Side-chain recognition between a minibinder and a restriction endonuclease subunit S

A protein surface on which aliphatic and aromatic side chains lie among charged ones poses a double problem. A partner must cover the nonpolar groups closely enough to exclude water, yet leave each polar group either solvated or suitably paired. The surface considered here belongs to restriction endonuclease subunit S from Metamycoplasma, and the sequence may represent a single domain of that protein. Its partner is a designed minibinder of 87 residues.

Target sequence: MNKGDYLAITSGNKSFYVSDFLVDGEYIFVNDGGQADVKYNQGKTMYSDHVFAFKTNECNTKYLYFYLLNISNFINEKLFVGSGLKKLNKKEFLNLNIAIPPIEIQNKIVEILDKLQAYTKDIQSGLPLEIDQRKKQYEHYRDKLLNFKEKNTKI

Starting binder sequence: MRAPEAEFPGDIIAFIYRMLLRFLSAADDDEQRRRARRQARELAEEAEDVGELYAAVRERGRGEPDGDEEAYRRYRSELASELARSA

In silico complex, binder last:
Amino acid sequence: MNKGDYLAITSGNKSFYVSDFLVDGEYIFVNDGGQADVKYNQGKTMYSDHVFAFKTNECNTKYLYFYLLNISNFINEKLFVGSGLKKLNKKEFLNLNIAIPPIEIQNKIVEILDKLQAYTKDIQSGLPLEIDQRKKQYEHYRDKLLNFKEKNTKI
Amino acid sequence: MRAPEAEFPGDIIAFIYRMLLRFLSAADDDEQRRRARRQARELAEEAEDVGELYAAVRERGRGEPDGDEEAYRRYRSELASELARSA
């Protein structure tokens, strides 16, 4: 029994591996409830019922992933609706007007951001507890890049 | 309900500069800080090239500036200042 060949995407901050998958390819994963969170994986991937998974043929998928990271605060504030148990408005999400530059520009942007992700991972590598590093790095990126902390700095 | 046309911060280049500023702030010691500044300088040069090409494409095609052009210039200037301050 293979017990963890495939990444399992959940709405939480922890990653784990399982023996089955639901999709194979480049996919973006967005929290279906709670608060906005955007994840990416390439390959055979499992994901929970609390995650909305999709792909696109209209642009570089990783460019779209980074674009959605850039607007994650907007998604959280405008597209997660309801009192108490907020849910993603999937119809409005899929109708977002996305700026799509020429493919060459998309690819260059992805290359820069991939390098930056790698550099950020390396900077935290003094004690490589990979699970903790991935969690800290992901939380650091999400909070810093998307200005989630901007609400906390308006004191 | 209609998605707004490209009116939120759609200038992904400004996003890159914002990310570079945050990356510089994440370094914990002097060696990490020196490495981060070298790496950020490399990526800032690449981002500047892409930013000029992207701006030229937008100006040629449609001509209307968006609010993220101001953000792009502000973050680029702030990053340049941060990189110049640390020898």

All structures are computed, and every gain, loss or preservation of binding is judged by calculation, not by measurement.

In the starting model, binder helix 1 presents Ile12, Phe15, Ile16, Met19, Leu20 and Phe23 to a largely nonpolar surface that includes target Tyr67, Ile109, Leu113, Leu116 and Tyr119. Helix 2 lies alongside, adding packing through Leu43, Val50, Leu53 and Tyr54 and polar contacts through Glu42 and Glu46. Substitutions are always in the binder. Each variant is made from, and compared with, the best design so far, called the reference, which is initially the starting design.

Variant 1. Leu20Pro gives a much lower predicted affinity. In the reference, Leu20 of helix 1 rests against target Leu116, whereas the variant has no reliably modelled placement. Proline lacks the amide hydrogen that an internal helical position requires, so it probably distorts the helix that carries much of the interface.

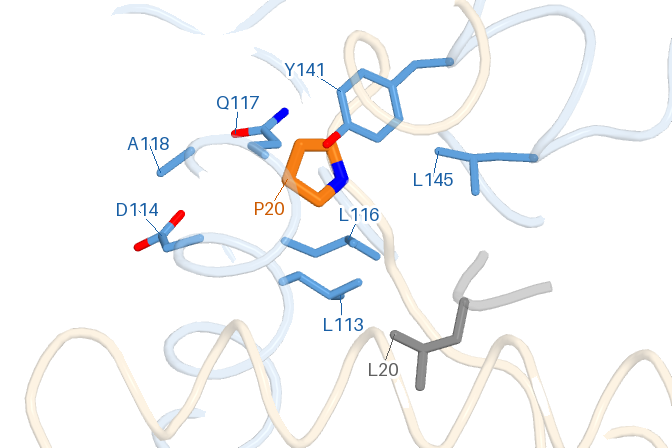
Leu20Pro on the reference pose near target Leu113, Leu116 and Tyr141, with the old side chain gray, the new one orange and target residues blue. Each close-up shows one of several predicted models, with close polar atoms joined by dashes; only those that persist from model to model count as bonds in the text.

Variant 2. Met19Ala/Leu43Pro/Ala47Lys is strongly disfavored by the calculation. Binder Met19 normally covers target Leu116, Tyr141 and Leu145, Leu43 meets target Ile112, Lys115, Leu116 and Tyr119, and Ala47 grazes target Ile112. No dependable complex emerges. Lost nonpolar surface, a proline within helix 2 and a charge beside an isoleucine are all plausible causes, and they cannot be separated.

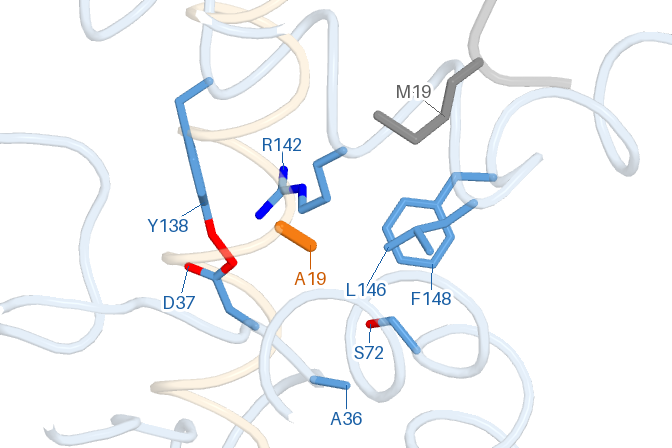
Met19Ala on the reference pose, with target residues including Tyr138, Arg142, Leu146 and Phe148.

Variant 3. Arg22Gln/Gln32Phe/Leu43Trp is predicted to destabilize the complex severely, leaving its geometry uncertain. Binder Arg22 and Gln32 make only marginal contact in the reference, with target His140 and Ile123 respectively, while Leu43 is surrounded by target side chains. An indole ring may be too large for that space, although the tryptophan is not tested alone.

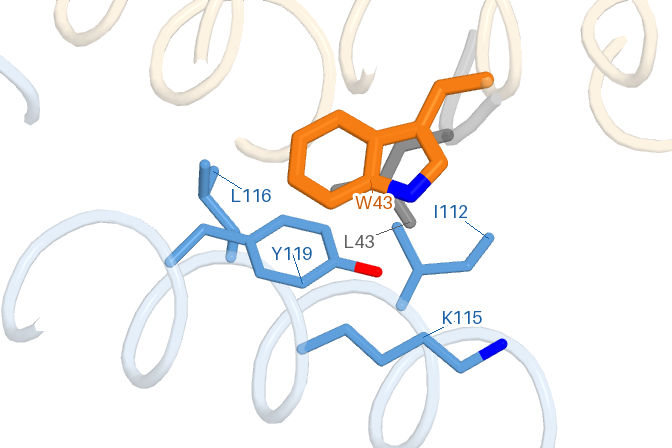
Leu43Trp on the reference pose, with target Ile112, Lys115, Leu116 and Tyr119.

Variant 4. Glu5Lys is predicted to be neutral, and the reference is retained. The binder shifts somewhat, but neither side chain at this position in its N-terminal strand makes persistent contact with the target. Tolerance of a charge reversal is consistent with a side chain that remains in water.

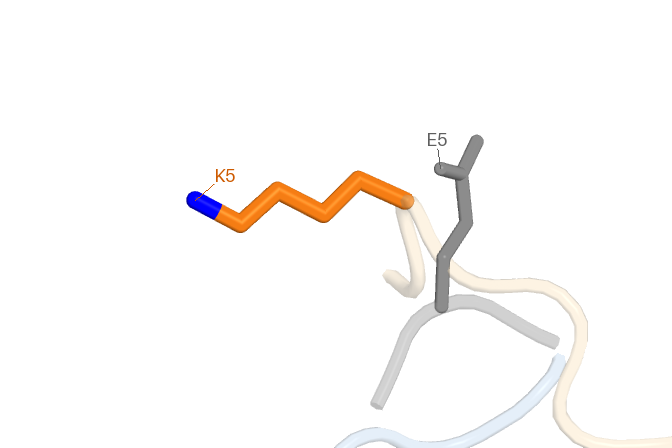
Glu5Lys with the old binder laid onto the new pose, and no target residue near enough to be drawn.

Variant 5. With Glu5Asp/Leu20Lys/Ala36Leu, the modelled interaction gets much weaker. The binder adopts a different pose, in which none of the new residues engages the target steadily. Both the packing of Leu20 on target Leu116 and the light contact of Ala36 with target Ile123 disappear. The cost of burying a lysine charge against leucine could explain the rearrangement, as could added bulk at position 36.

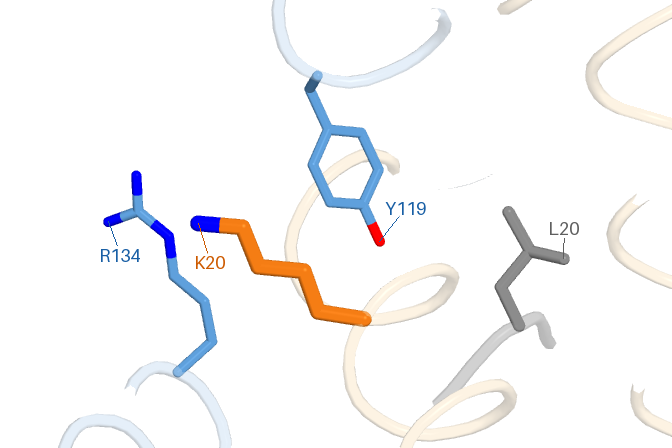
Leu20Lys with the old binder laid onto the new pose, showing target Tyr119 and Arg134.

Variant 6. Leu20Tyr is predicted to be highly deleterious. The leucine contact with target Leu116 gives way to a model with no well-defined binding mode. Tyrosine is compatible with a helix, so the likelier difficulty is fitting a long, rigid ring with a polar tip into the space that leucine occupies.

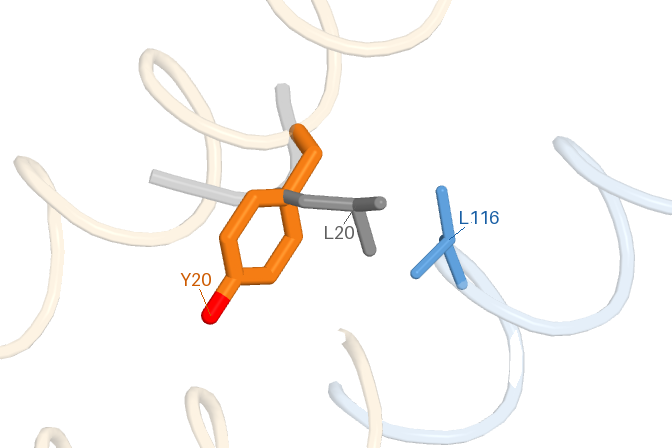
Leu20Tyr beside target Leu116.

Variant 7. For Ala6Gln/Phe23Trp/Glu46Ala, predicted affinity is lower. Binder position 6 stays clear of the target, and Trp23 keeps the partners of Phe23, namely target Leu116, Tyr119, Thr120 and Ile123. Ala46 still meets target Ile112 but cannot form the glutamate's salt bridge with target Lys115. As the pose shifts, binder Ile12 also leaves target Tyr63, and Ile16 leaves target Ile109. The missing ion pair or displacement by the larger ring may account for the decline.

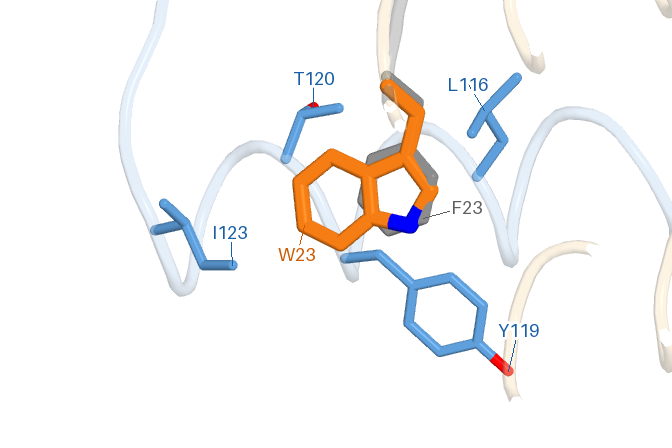
Phe23Trp with the old binder laid onto the new pose, among target Leu116, Tyr119, Thr120 and Ile123.

Variant 8. Ala27Leu leaves predicted affinity essentially unchanged and is not carried forward. In this binder loop, alanine only brushes target Ile123, while leucine lies against target Thr120 and Gln124. The binder moves, so that its Phe15 gains target Tyr67 and Ile109, and its Met19 gains target Leu69. Meanwhile, binder Ile12, Ile16 and Phe23 lose target Tyr63, Leu113 and Tyr119, respectively. Packing at the edge appears to be bought at the expense of packing elsewhere.

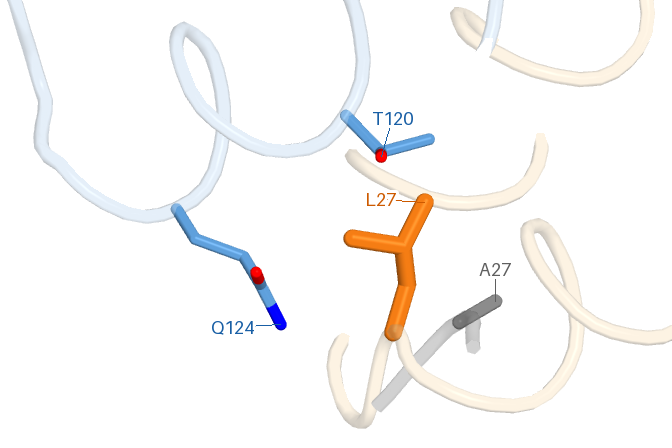
Ala27Leu with the old binder laid onto the new pose, beside target Thr120 and Gln124.

Variant 9. Glu5Asp is neither favored nor disfavored by the calculation, so the reference stands. The pose shifts, and the shorter acid, like glutamate, has no lasting target partner. This suggests that the loss in variant 5 arises from its substitutions at position 20, position 36 or both.

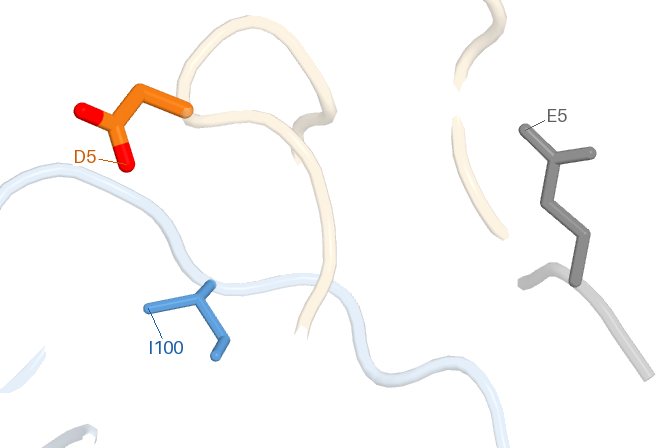
Glu5Asp with the old binder laid onto the new pose, near target Ile100.

Variant 10. Phe15Tyr is predicted to stabilize the complex, and this variant becomes the reference. In a shifted pose, the ring on helix 1 keeps its contacts with target Leu69, Asn70 and Leu113 but relinquishes Phe66 and Leu145. A hydroxyl group may suit a partly polar environment beside an asparagine. No new hydrogen bond is identified, however, and the contacts alone do not explain the gain.

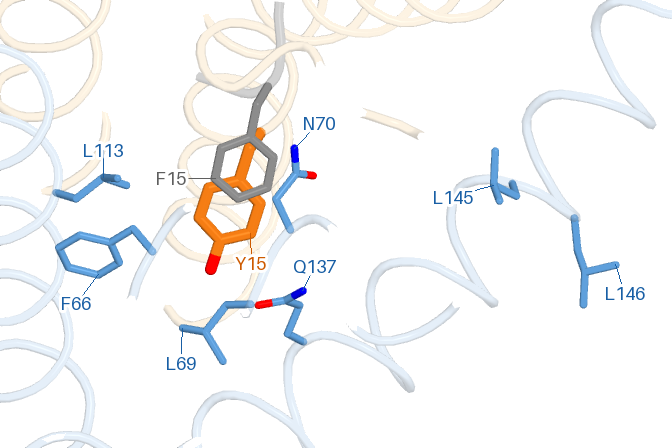
Phe15Tyr among target residues including Phe66, Leu69, Asn70, Leu113 and Leu145.

Variant 11. Phe8Leu/Gly10Ala/Ala27Asp makes the modelled interaction far weaker. In the reference, binder Phe8 lies on target Phe74, Gly10 at the start of helix 1 just reaches target Tyr67 and Asn70, and Ala27 borders target Ile123. The variant cannot be positioned with any assurance. It removes an aromatic pairing, adds a methyl group where room may be scarce and places a carboxylate near a nonpolar residue, any of which might contribute.

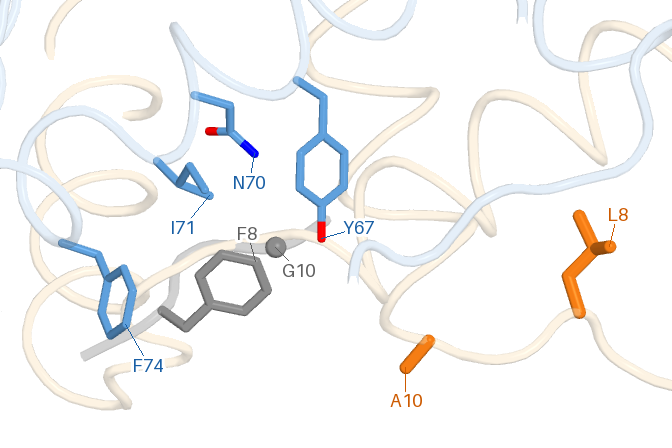
Phe8Leu and Gly10Ala on the reference pose, with target Tyr67, Asn70, Ile71 and Phe74.

Variant 12. The calculation heavily disfavors Pro9His/Tyr15Ala/Ile16Gln and finds no credible arrangement for it. The reference has a hydrogen bond from the backbone of binder Pro9 to target Asn70, the Tyr15 packing just described, and Ile16 set against target Ile109, Ile112 and Leu113. Deleting the ring and putting an amide into this aliphatic cluster would be expected to erode the center of the interface, though neither change is isolated.

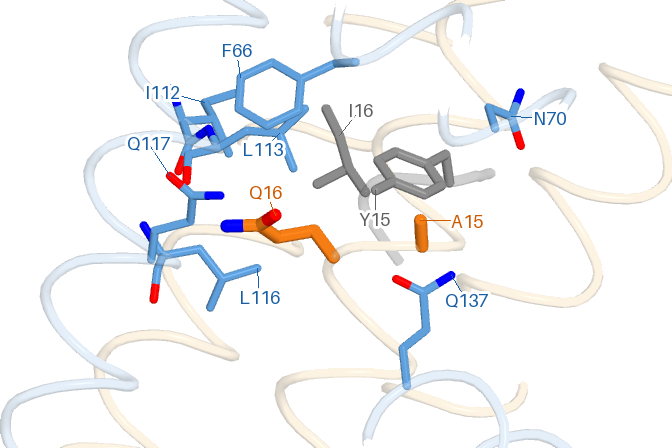
Ile16Gln and Tyr15Ala on the reference pose, with target residues including Phe66, Asn70, Ile112, Leu113 and Leu116.

Variant 13. Pro9Ala has a neutral predicted effect and is not adopted. The binder shifts, the backbone hydrogen bond from this loop position to target Asn70 is lost, and alanine makes glancing contact with target Ile71. Neither that bond nor the proline ring seems essential, which points tentatively to positions 15 and 16 in variant 12.

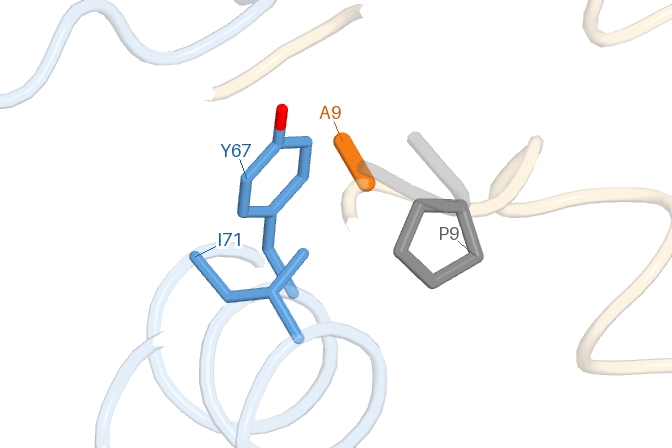
Pro9Ala with the old binder laid onto the new pose, near target Tyr67 and Ile71.

Variant 14. With Ile16Phe/Arg22His/Gln32Ala, predicted affinity is far lower. Binder Phe16 keeps target Leu113 and reaches Leu116, but loses Ile109 and Ile112. His22 finds target Tyr141, where arginine had no stable partner. Ala32 forfeits both the glutamine's packing on target Ile123 and its hydrogen bond to that residue's backbone. In the shifted pose, binder Leu43 also separates from target Ile112. The phenyl ring may disturb the aliphatic cluster, and the lost hydrogen bond may add to the cost.

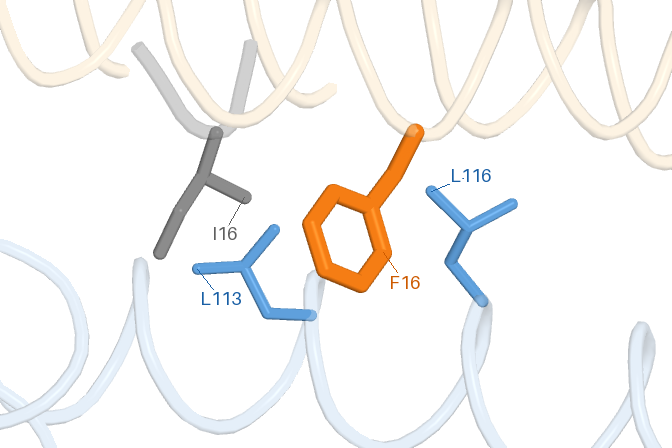
Ile16Phe with the old binder laid onto the new pose, against target Leu113 and Leu116.

Variant 15. Leu20Tyr/Glu78Asp/Glu82Asp is predicted to destabilize the complex greatly. Binder positions 78 and 82, in helix 3, remain away from the target, and Tyr20 does not keep the leucine's contact with target Leu116. The binder moves, separating its Ile12 from target Tyr63 and Phe66 and its Tyr15 from target Asn70. New contacts of binder Met1 with target Phe74 and Lys78, and a backbone hydrogen bond between binder Ala3 and target Asn97, do not compensate. Given variant 6, the tyrosine is the probable cause.

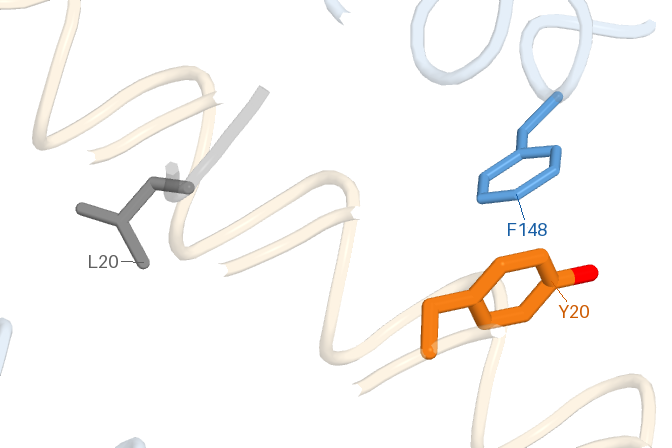
Leu20Tyr with the old binder laid onto the new pose, showing target Phe148.

Variant 16. Ala3Phe/Pro4Asp/Leu20Ala is predicted to be beneficial and becomes the reference. Binder positions 3 and 4 previously have no steady hold on the target. In the shifted pose, Phe3 nestles among target Thr56, Glu58, Cys59, Leu64, Ile98 and Ile100, and the backbone of Asp4 hydrogen-bonds to those of target Ile98 and Ile100. Binder Met1 gains packing on target Phe54, Leu64 and Leu68, whereas Ala20 only skims target Leu116.

Replacing proline frees an amide hydrogen, which plausibly lets the binder strand pair with the target strand while the phenyl ring anchors it. Credit cannot be assigned to any single substitution. In this combination position 20 tolerates alanine, suggesting that the earlier losses there reflect helix distortion, charge or bulk more than the absence of leucine.

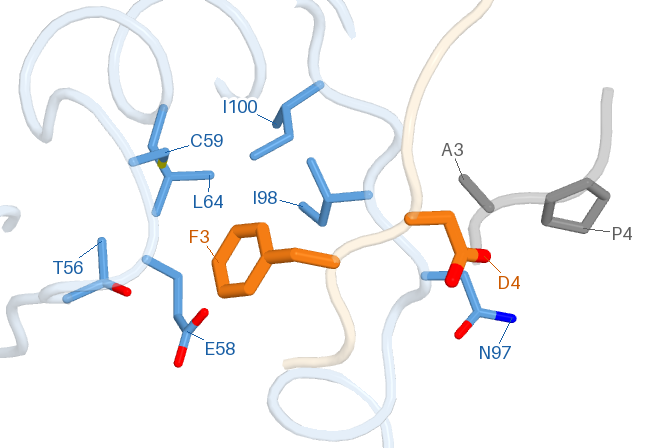
Ala3Phe and Pro4Asp with the old binder laid onto the new pose, beside target Thr56, Glu58, Cys59, Leu64, Asn97, Ile98 and Ile100.

Variant 17. Val50Ala lowers predicted affinity, and the reference is kept. Valine in binder helix 2 packs against target Ile109, while alanine makes only faint contact with target Ile105 and Lys108. Although alanine favors helix formation, removing two methyl groups probably leaves this nonpolar patch poorly covered.

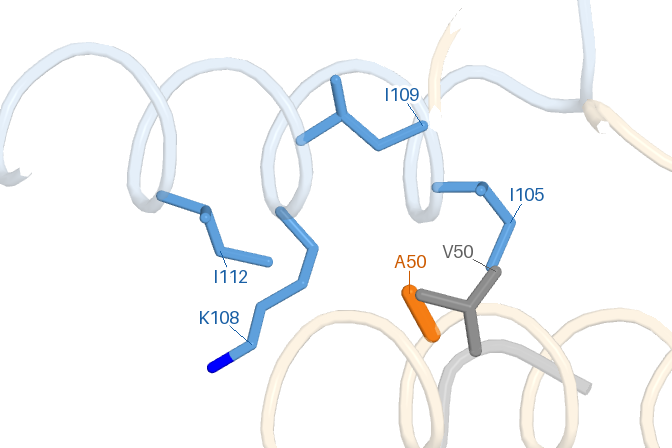
Val50Ala with target Ile105, Lys108, Ile109 and Ile112.

Variant 18. Gln39Ile is disfavored by the calculation and is not adopted. Isoleucine in helix 2 preserves the glutamine's packing on target Tyr119 and adds target Leu129. Elsewhere, binder Glu5, Ile16 and Met19 gain contact with target Ile100, Ile109 and Leu113, respectively. Binder Ala6, however, loses its packing on target Ala99 and Ile100 and its backbone hydrogen bond to Ile100. This loosening of the distant strand pairing may outweigh the added nonpolar contact, though the local contacts do not show how it arises.

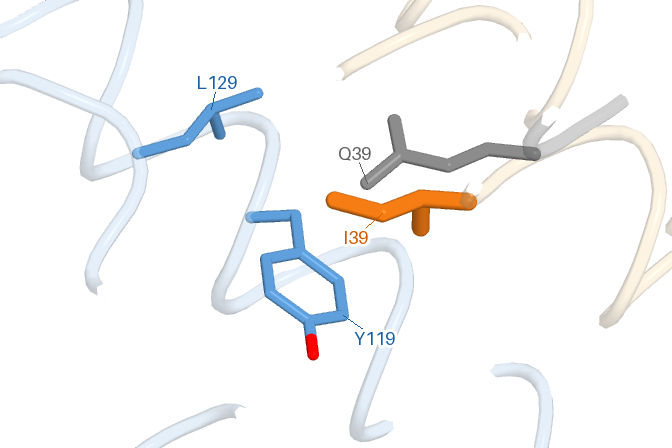
Gln39Ile beside target Tyr119 and Leu129.

The best design overall is variant 16, which carries Ala3Phe/Pro4Asp/Phe15Tyr/Leu20Ala relative to the start. Its predicted affinity is far higher than that of the starting design, and its interface is modelled with confidence.

Final binder sequence: MRFDEAEFPGDIIAYIYRMALRFLSAADDDEQRRRARRQARELAEEAEDVGELYAAVRERGRGEPDGDEEAYRRYRSELASELARSA

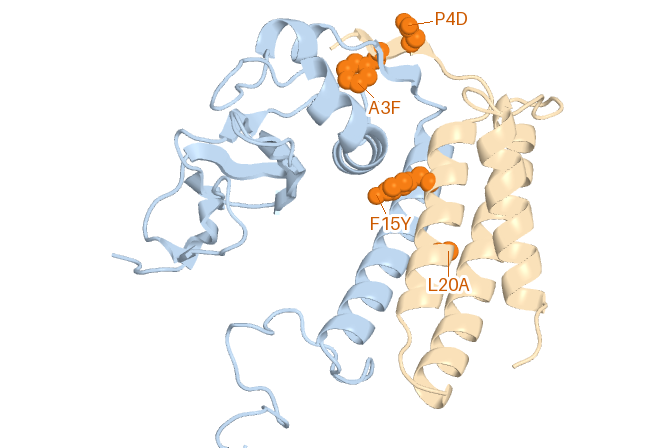
The whole final complex, with the target pale blue, the binder pale orange and side chains that differ from the start as orange spheres.

The predictions favor a binder that combines strand pairing with nonpolar helical packing. At the N-terminus, the backbones of binder Met1, Arg2, Asp4 and Ala6 hydrogen-bond along the target segment from Leu94 to Ile100. The favored arrangement has nonpolar anchors at positions 1 and 3, near target Leu64 and Ile98, and a free backbone amide at position 4. Position 5 accepts either charge when tested in the starting design.

On the helices, the models favor aliphatic residues at binder positions 12, 16, 19, 43 and 50 over target Ile109, Ile112, Leu113 and Leu116. Tyrosine is preferred to phenylalanine at position 15, beside target Asn70, and a compact nonpolar residue suits position 20. Binder Phe23 covers target Tyr119, Thr120 and Ile123, while Leu53, Tyr54 and Val57 cover the region around target Pro102 and Ile105. At the rim, binder Glu42 and Glu46 pair with target Lys115, Glu46 also pairs with target Lys108, and Arg18 hydrogen-bonds to target Asn70. Many of these assignments rest on modelled contacts or combined substitutions, not on single changes.

The calculations argue most directly against proline or tyrosine at position 20, alanine at 50 and isoleucine at 39. Less certainly, they disfavor charged or polar groups in the aliphatic core, large rings at 16 and 43, and removal of the acid at 46. Extra nonpolar contact at the periphery brings no predicted benefit where it is accompanied by losses elsewhere in the interface.